# Side-chain substitutions in a nanobody designed against HigA

The target was a HigA-family addiction module antidote protein from the Telluria group.

Target sequence: MRTRLEEIHPGEILLAEFLQPLGLTISQLAQEIEVGQEVLATVVDRREAITADLAQRLGKRFKVSAQFWLNLQAEYDKRMLLGHLLP

Starting nanobody, numbered sequentially rather than by an antibody scheme: QVQLQESGGGLVQAGGSLRLSCAASGSIGSIILWTWYRQAPGKQREWVATMESSGITSYASSVEGRFTLSRDNAKNTVYLQMNSLKPEDTAVYYCNLFDLRGSYWGQGTQVTVSS

Structure prediction before any mutation:
Amino acid sequence: MRTRLEEIHPGEILLAEFLQPLGLTISQLAQEIEVGQEVLATVVDRREAITADLAQRLGKRFKVSAQFWLNLQAEYDKRMLLGHLLP
Amino acid sequence: QVQLQESGGGLVQAGGSLRLSCAASGSIGSIILWTWYRQAPGKQREWVATMESSGITSYASSVEGRFTLSRDNAKNTVYLQMNSLKPEDTAVYYCNLFDLRGSYWGQGTQVTVSS
């Protein structure tokens, strides 16, 4: 059982704030933004980072800035680095 | 825990205006995103408008030019000004706040636009 704040991966945001509220599947989104389905699946599964290219495509599709996605990734990376460096 | 209180819904004639408010209270972290969605009976939920922490706003094409987001950071509140309302804007409007701790939803406020 965790008692600390959940670390928010950008893939969780994509799933919880964009895909689920809109009833949009990974397959549908992949087709719409012209990326491989596995590219999105690994991001949603919190196994891969959002790249600059993906941030741009998501920004166009969901009308948020590409920098929005990049800032989320940078914050996640910072939290993971700090957690990894501390005993 | 964060609690959202939505207000401002009601019945209005076509062409009229309403202003929705969504006030956040509780243990609010660094706010990342404010979003309004709406859902009419028997339809899928539809994105309406989003404000990023930077202040950048974006709107669905169906409401652009008629709806305007604004915020009051001191009150942790966003407002959705809805002008030139149409019967197709009839829906329950939901506010969503996303911060570093998670996603929070209001209970919704009914907007009904009569012809």

All structures and statements about binding here come from computation, not experiment.

Round 1. I32L+L100G made predicted binding stronger and became the current lead. In CDR1, I32 had rested against target F68 and L72, which leucine only grazed. In CDR3, L100 had brushed target E6, I8 and R79, and glycine stayed near I8 alone. Binder E52 also lost contact with target F68, and binder F98 with target I8. These losses did not explain the gain.

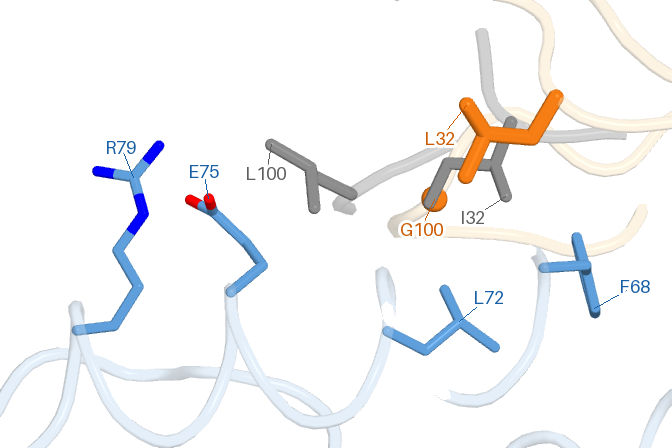
I32L+L100G near target F68, L72, E75 and R79, with old side chains gray, new ones orange and target residues blue. The close-ups each come from a single predicted structure, whose polar contacts are dashed; the text goes by what most predictions agree on, which may be fewer bonds.

Round 2. E52F+R101M was predicted to bind far worse, and no reliable complex emerged. In CDR2, E52 had lain against target V64 and S65, hydrogen bonding to both the backbone and side chain of S65. Phenylalanine cannot make those bonds, a plausible cause, although the lead's contact between R101 and target I8 was also at stake.

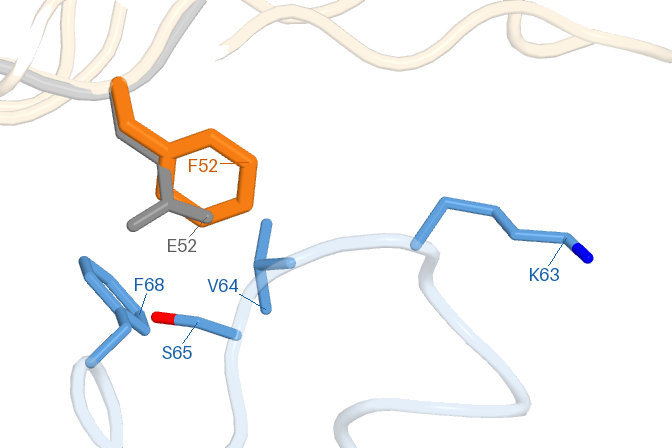
E52F, laid onto the earlier design's pose, near target K63, V64, S65 and F68.

Round 3. With I56A+S103T, predicted binding was stronger, and both substitutions were kept. Neither residue at CDR2 position 56 touched the target consistently. In CDR3, threonine preserved the serine's hydrogen bond to target E17 and also packed against it, while binder F98 gained contact with target L72. The extra methyl group may have helped, but it was not tested alone.

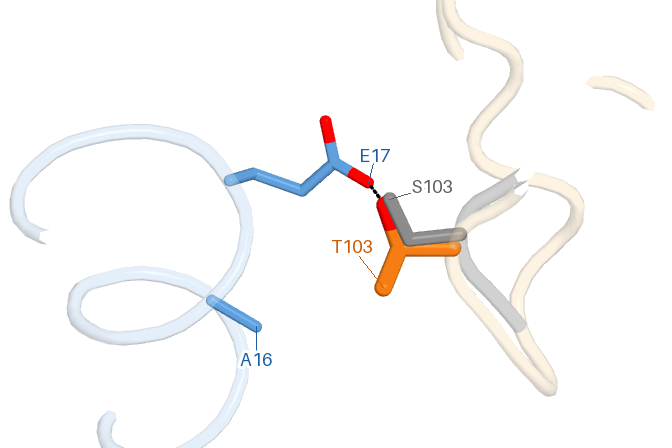
S103T beside target A16 and E17.

Round 4. L97R+G100M+T103E made predicted binding much weaker, leaving the nanobody without a dependable placement. In the current lead, L97 had grazed target E17 and G100 had grazed target I8. Replacing T103, a hydrogen-bond partner of E17, with glutamate may have set two negative charges against each other, though any of the three substitutions could have contributed.

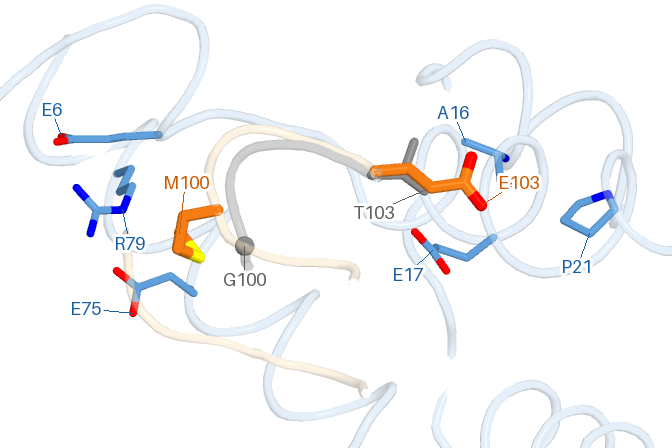
G100M+T103E, laid onto the earlier design's pose, near target A16, E17, E75 and R79.

Round 5. L33T+Y59A was predicted to bind far worse, and its binding mode was uncertain. L33 in CDR1 had nestled against target F18 and F68, whereas Y59 in CDR2 had only skimmed target K63. The shorter, more polar threonine probably suited that aromatic patch poorly, but the loss of the tyrosine could not be excluded as a cause.

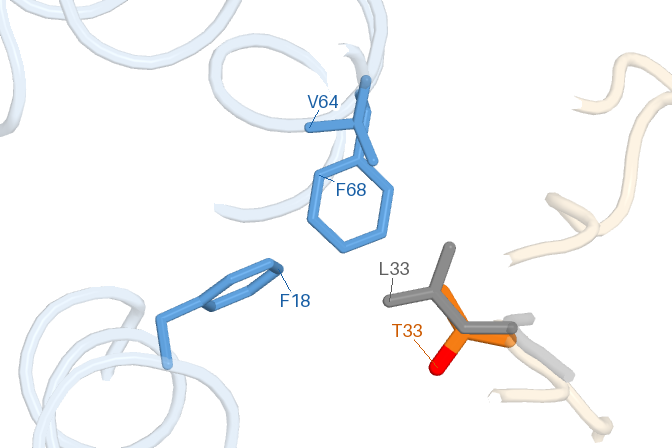
L33T beside target F18, V64 and F68.

Round 6. Predicted binding fell sharply with E52D+G102R, which gave no trustworthy complex. Aspartate kept the charge of E52 but was one carbon shorter, perhaps too short to reach target S65. Arginine also added bulk to CDR3, where G102 had sat at the edge of target I8, so the effects could not be separated.

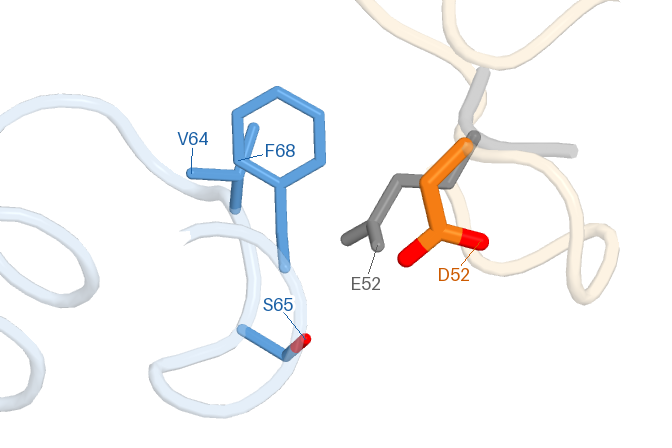
E52D beside target V64, S65 and F68.

Round 7. T50L+E52K was also predicted to bind much worse and could not be placed with confidence. T50 in CDR2 had made slight contact with target V64. Lysine at 52 reversed the charge and could not accept hydrogen bonds from target S65. Aromatic, shorter and positive replacements all pointed to a need for glutamate, though each had come with another substitution.

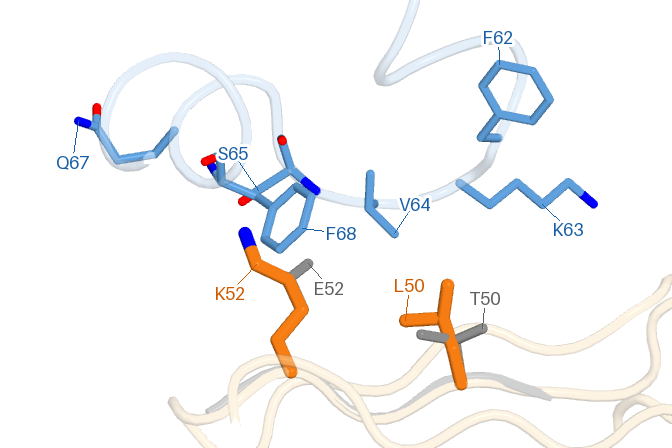
T50L+E52K, laid onto the earlier design's pose, near target F62, K63, V64 and S65.

Round 8. L32F+N96F gave far weaker predicted binding and no convincing arrangement of the two chains. L32 had lightly touched target F68 and L72, and N96, at the base of CDR3, had just reached target E17. Two large rings may have crowded the interface, and one at 96 would offer that carboxylate no hydrogen-bond donor.

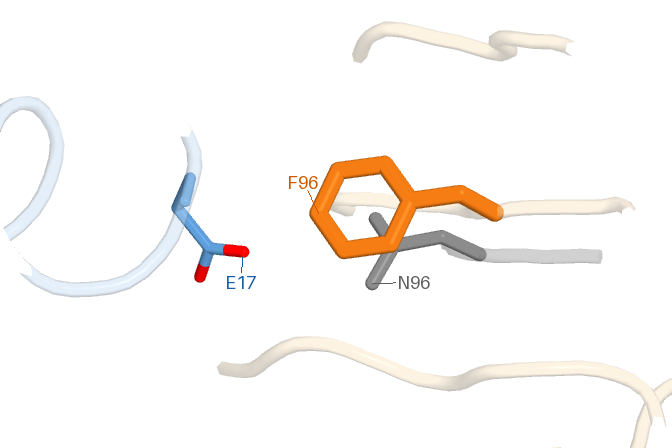
N96F beside target E17.

Round 9. L97F+G100Y+T103I was predicted to bind better and became the current lead. F97 made no steady target contact, where leucine had grazed E17. Y100 reached target E75 and R79, well beyond the glycine's light touch on I8. I103 traded the hydrogen bond to E17 for hydrophobic contact with target I13 and A16. Binder T35 and N96 now hydrogen bonded to E17, although F98 lost target L72. Broader coverage of the target's helices, with E17 still satisfied, probably explained the joint gain.

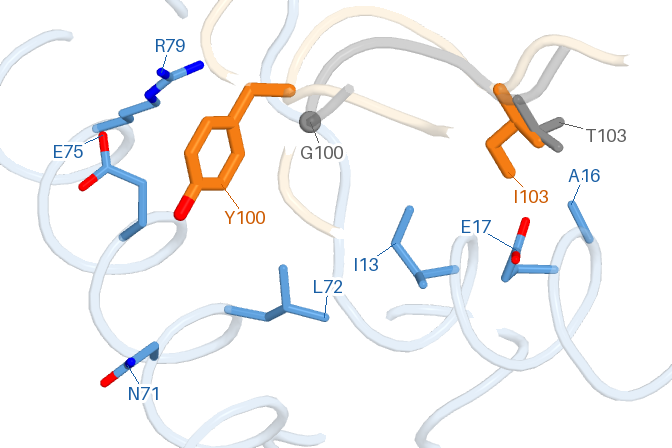
G100Y+T103I among target I13, A16, E17, L72, E75 and R79.

Round 10. T35K+T50W weakened predicted binding. In place of the T35 hydrogen bond, lysine formed a salt bridge with target E17, packed against it and bonded to its backbone. Tryptophan went beyond the threonine's slight contact with target V64 to lie against F18, F62 and V64, bonding to the F62 backbone. Binder I103 shifted from target A16 to E17. The added contacts did not account for the decline; the larger side chains may have been costly to accommodate.

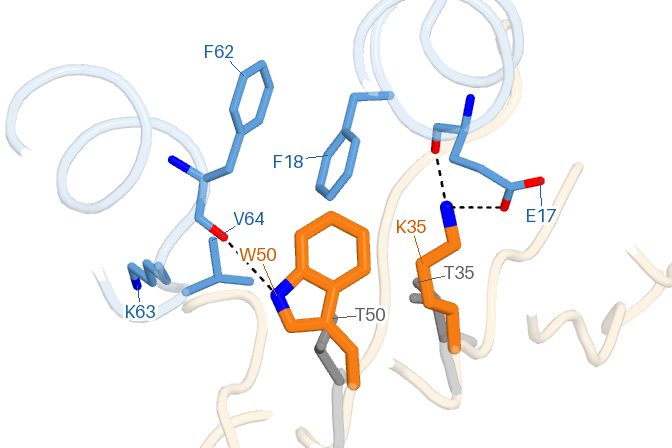
T35K+T50W among target E17, F18, F62, K63 and V64.

Round 11. L33M+F98Y+Y100R was predicted to bind far worse, with no reliable complex. Three packing residues changed together: L33 had met target F68, F98 had met I13, E17 and F68, and Y100 had met E75 and R79. A hydroxyl at 98 may have suited its largely hydrophobic surroundings poorly, and arginine at 100 may have been repelled by R79.

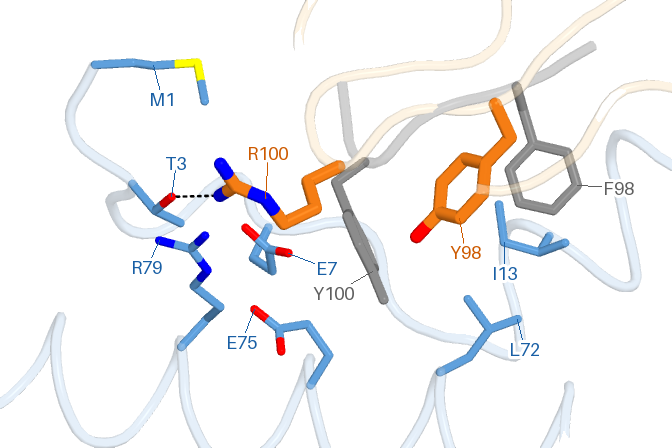
F98Y+Y100R near target I13, L72, E75 and R79.

Round 12. Predicted binding was much weaker for L32I+D99Y+I103L. I32 packed against target L72, which leucine had only skimmed along with F68, and position 99 stayed marginally in touch with target I8. The clearest loss was at 103, where leucine gave up target I13 and A16 and merely grazed E17. Isoleucine's branching close to the backbone may have fitted that helix face better.

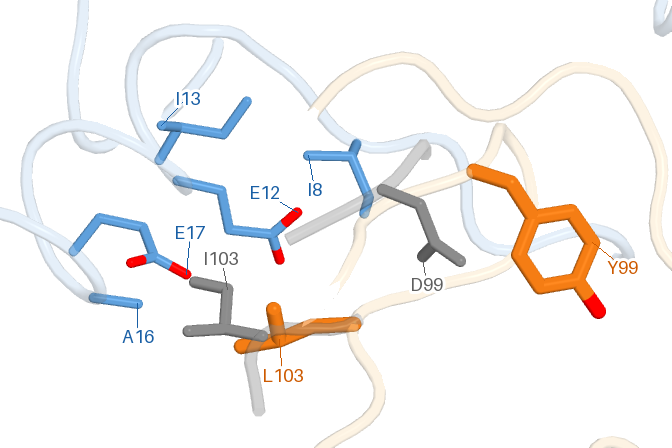
D99Y+I103L near target I8, I13, A16 and E17.

Round 13. D99Q+R101N was predicted to bind worse. Glutamine lost the aspartate's faint contact with target I8, and asparagine only brushed target E6, against which R101 had packed. Binder F98 gained target L72 and I103 gained E17, without offsetting the decline. Removing a positive charge near acidic E6 was one possible cause.

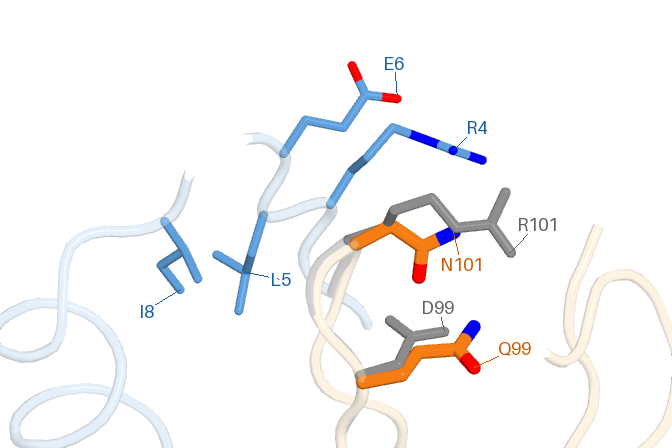
D99Q+R101N near target R4, L5, E6 and I8.

Round 14. S58R+Y100K left predicted binding far weaker and the complex poorly defined. S58 in CDR2 had rested against target K63 and hydrogen bonded to its backbone, while Y100 had lain against target E75 and R79. Each substitution put a long, positive side chain near a positive target residue, so repulsion was possible at either site.

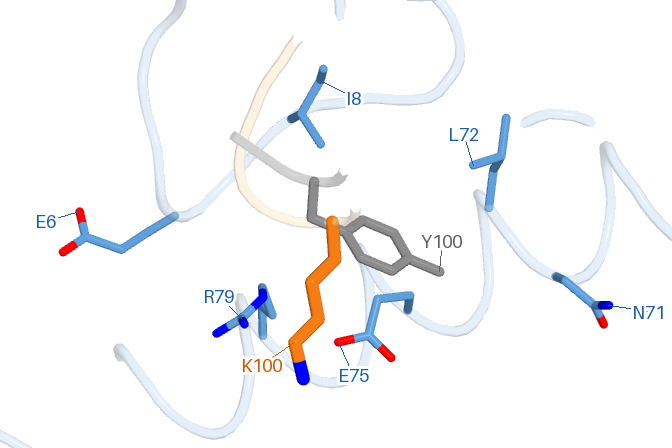
Y100K near target L72, E75 and R79.

Round 15. Y59E+F98L strengthened predicted binding and became the current lead. E59, like the tyrosine, only skimmed target K63, though its charge was complementary. L98 kept the phenylalanine's contacts with target I13, E17 and F68. Binder Y100 gained target L72 and I103 gained E17, suggesting that the smaller residue let CDR3 settle closer, but neither substitution was tested alone.

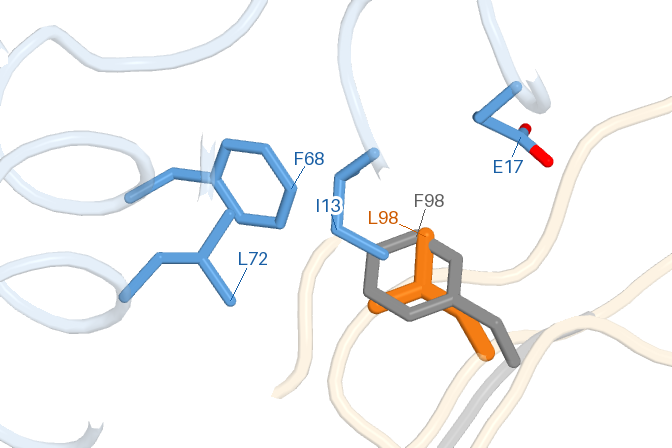
F98L among target I13, E17, F68 and L72.

Round 16. L32N+Y100M left predicted binding about the same, and the current lead stayed. Asparagine kept only a slight touch on target F68. Methionine retained target E75 but lost the L72 contact and backbone hydrogen bond to R79 seen with tyrosine, and binder I103 lost target I13. New contacts from binder I31 to target N71, L72 and E75 may have compensated.

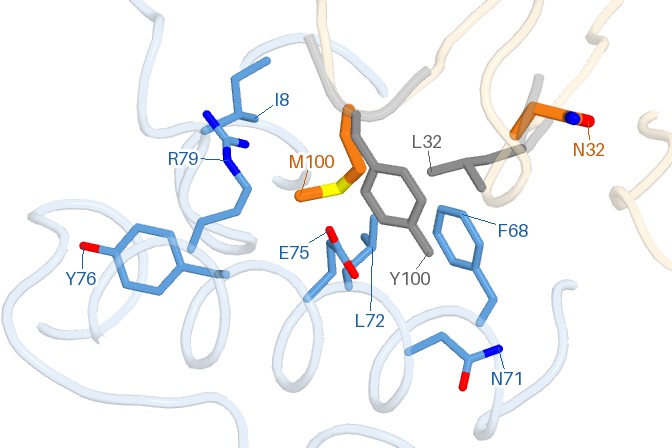
L32N+Y100M near target F68, N71, L72, E75 and R79.

Round 17. Y100G+I103S was predicted to bind far worse. Glycine gave up target L72, E75 and the bond to R79, only brushing I8 and R79. Serine hydrogen bonded to target E17 but lost the isoleucine's packing against I13, A16 and E17. Binder T35 also lost its bond to E17, and framework R45 its contact with target P21. Both small residues had appeared in an earlier lead, but this one seemed to depend on bulk at one or both positions.

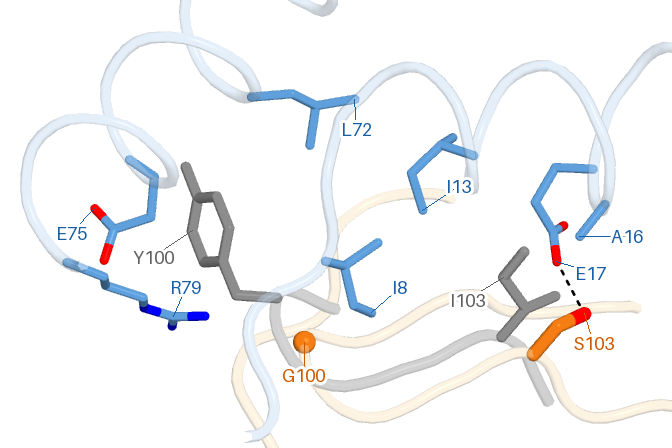
Y100G+I103S among target I13, A16, E17, L72, E75 and R79.

The best design was the lead from round 15, carrying I32L+I56A+Y59E+L97F+F98L+L100Y+S103I. It was predicted to bind far better than the starting nanobody, with a confidently modelled interface.

Final sequence: QVQLQESGGGLVQAGGSLRLSCAASGSIGSILLWTWYRQAPGKQREWVATMESSGATSEASSVEGRFTLSRDNAKNTVYLQMNSLKPEDTAVYYCNFLDYRGIYWGQGTQVTVSS

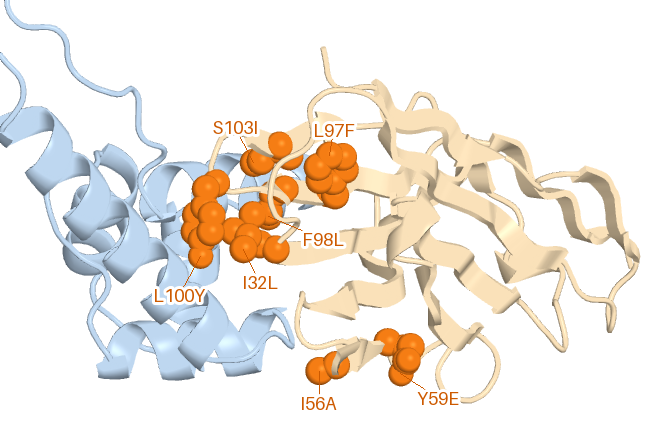
The whole final complex, with the target pale blue, the binder pale orange and side chains that differ from the start as orange spheres.

The predictions favored hydrophobic packing around a few polar anchors, although substitutions always came in groups, so single-position preferences remained inferences. Target E17 was best served by neutral hydrogen-bond donors: binder T35 and N96, with Y37 bonding to its backbone. Along the target's K63 to S65 loop, the models favored glutamate at binder position 52 for S65 and a small hydroxyl-bearing residue at 58 for the K63 backbone.

For packing, they favored leucine at binder position 33 against target V64 and F68, leucine at 98 against I13, E17 and F68, and isoleucine at 103 against I13, A16 and E17. Position 100 suited a large, uncharged side chain reaching target E75: tyrosine, or methionine when paired with N32. The unchanged framework also carried the interface, with Y37, R45 and W105 against target P21, Q44 bonding to the L22 backbone and W47 against K63.

The predictions argued against replacing binder E52 or L33, placing positive charge at 58 or 100, putting glutamate or leucine at 103, and shrinking 100 and 103 together. They also disfavored enlarging 35 and 50 together, even though doing so added contacts.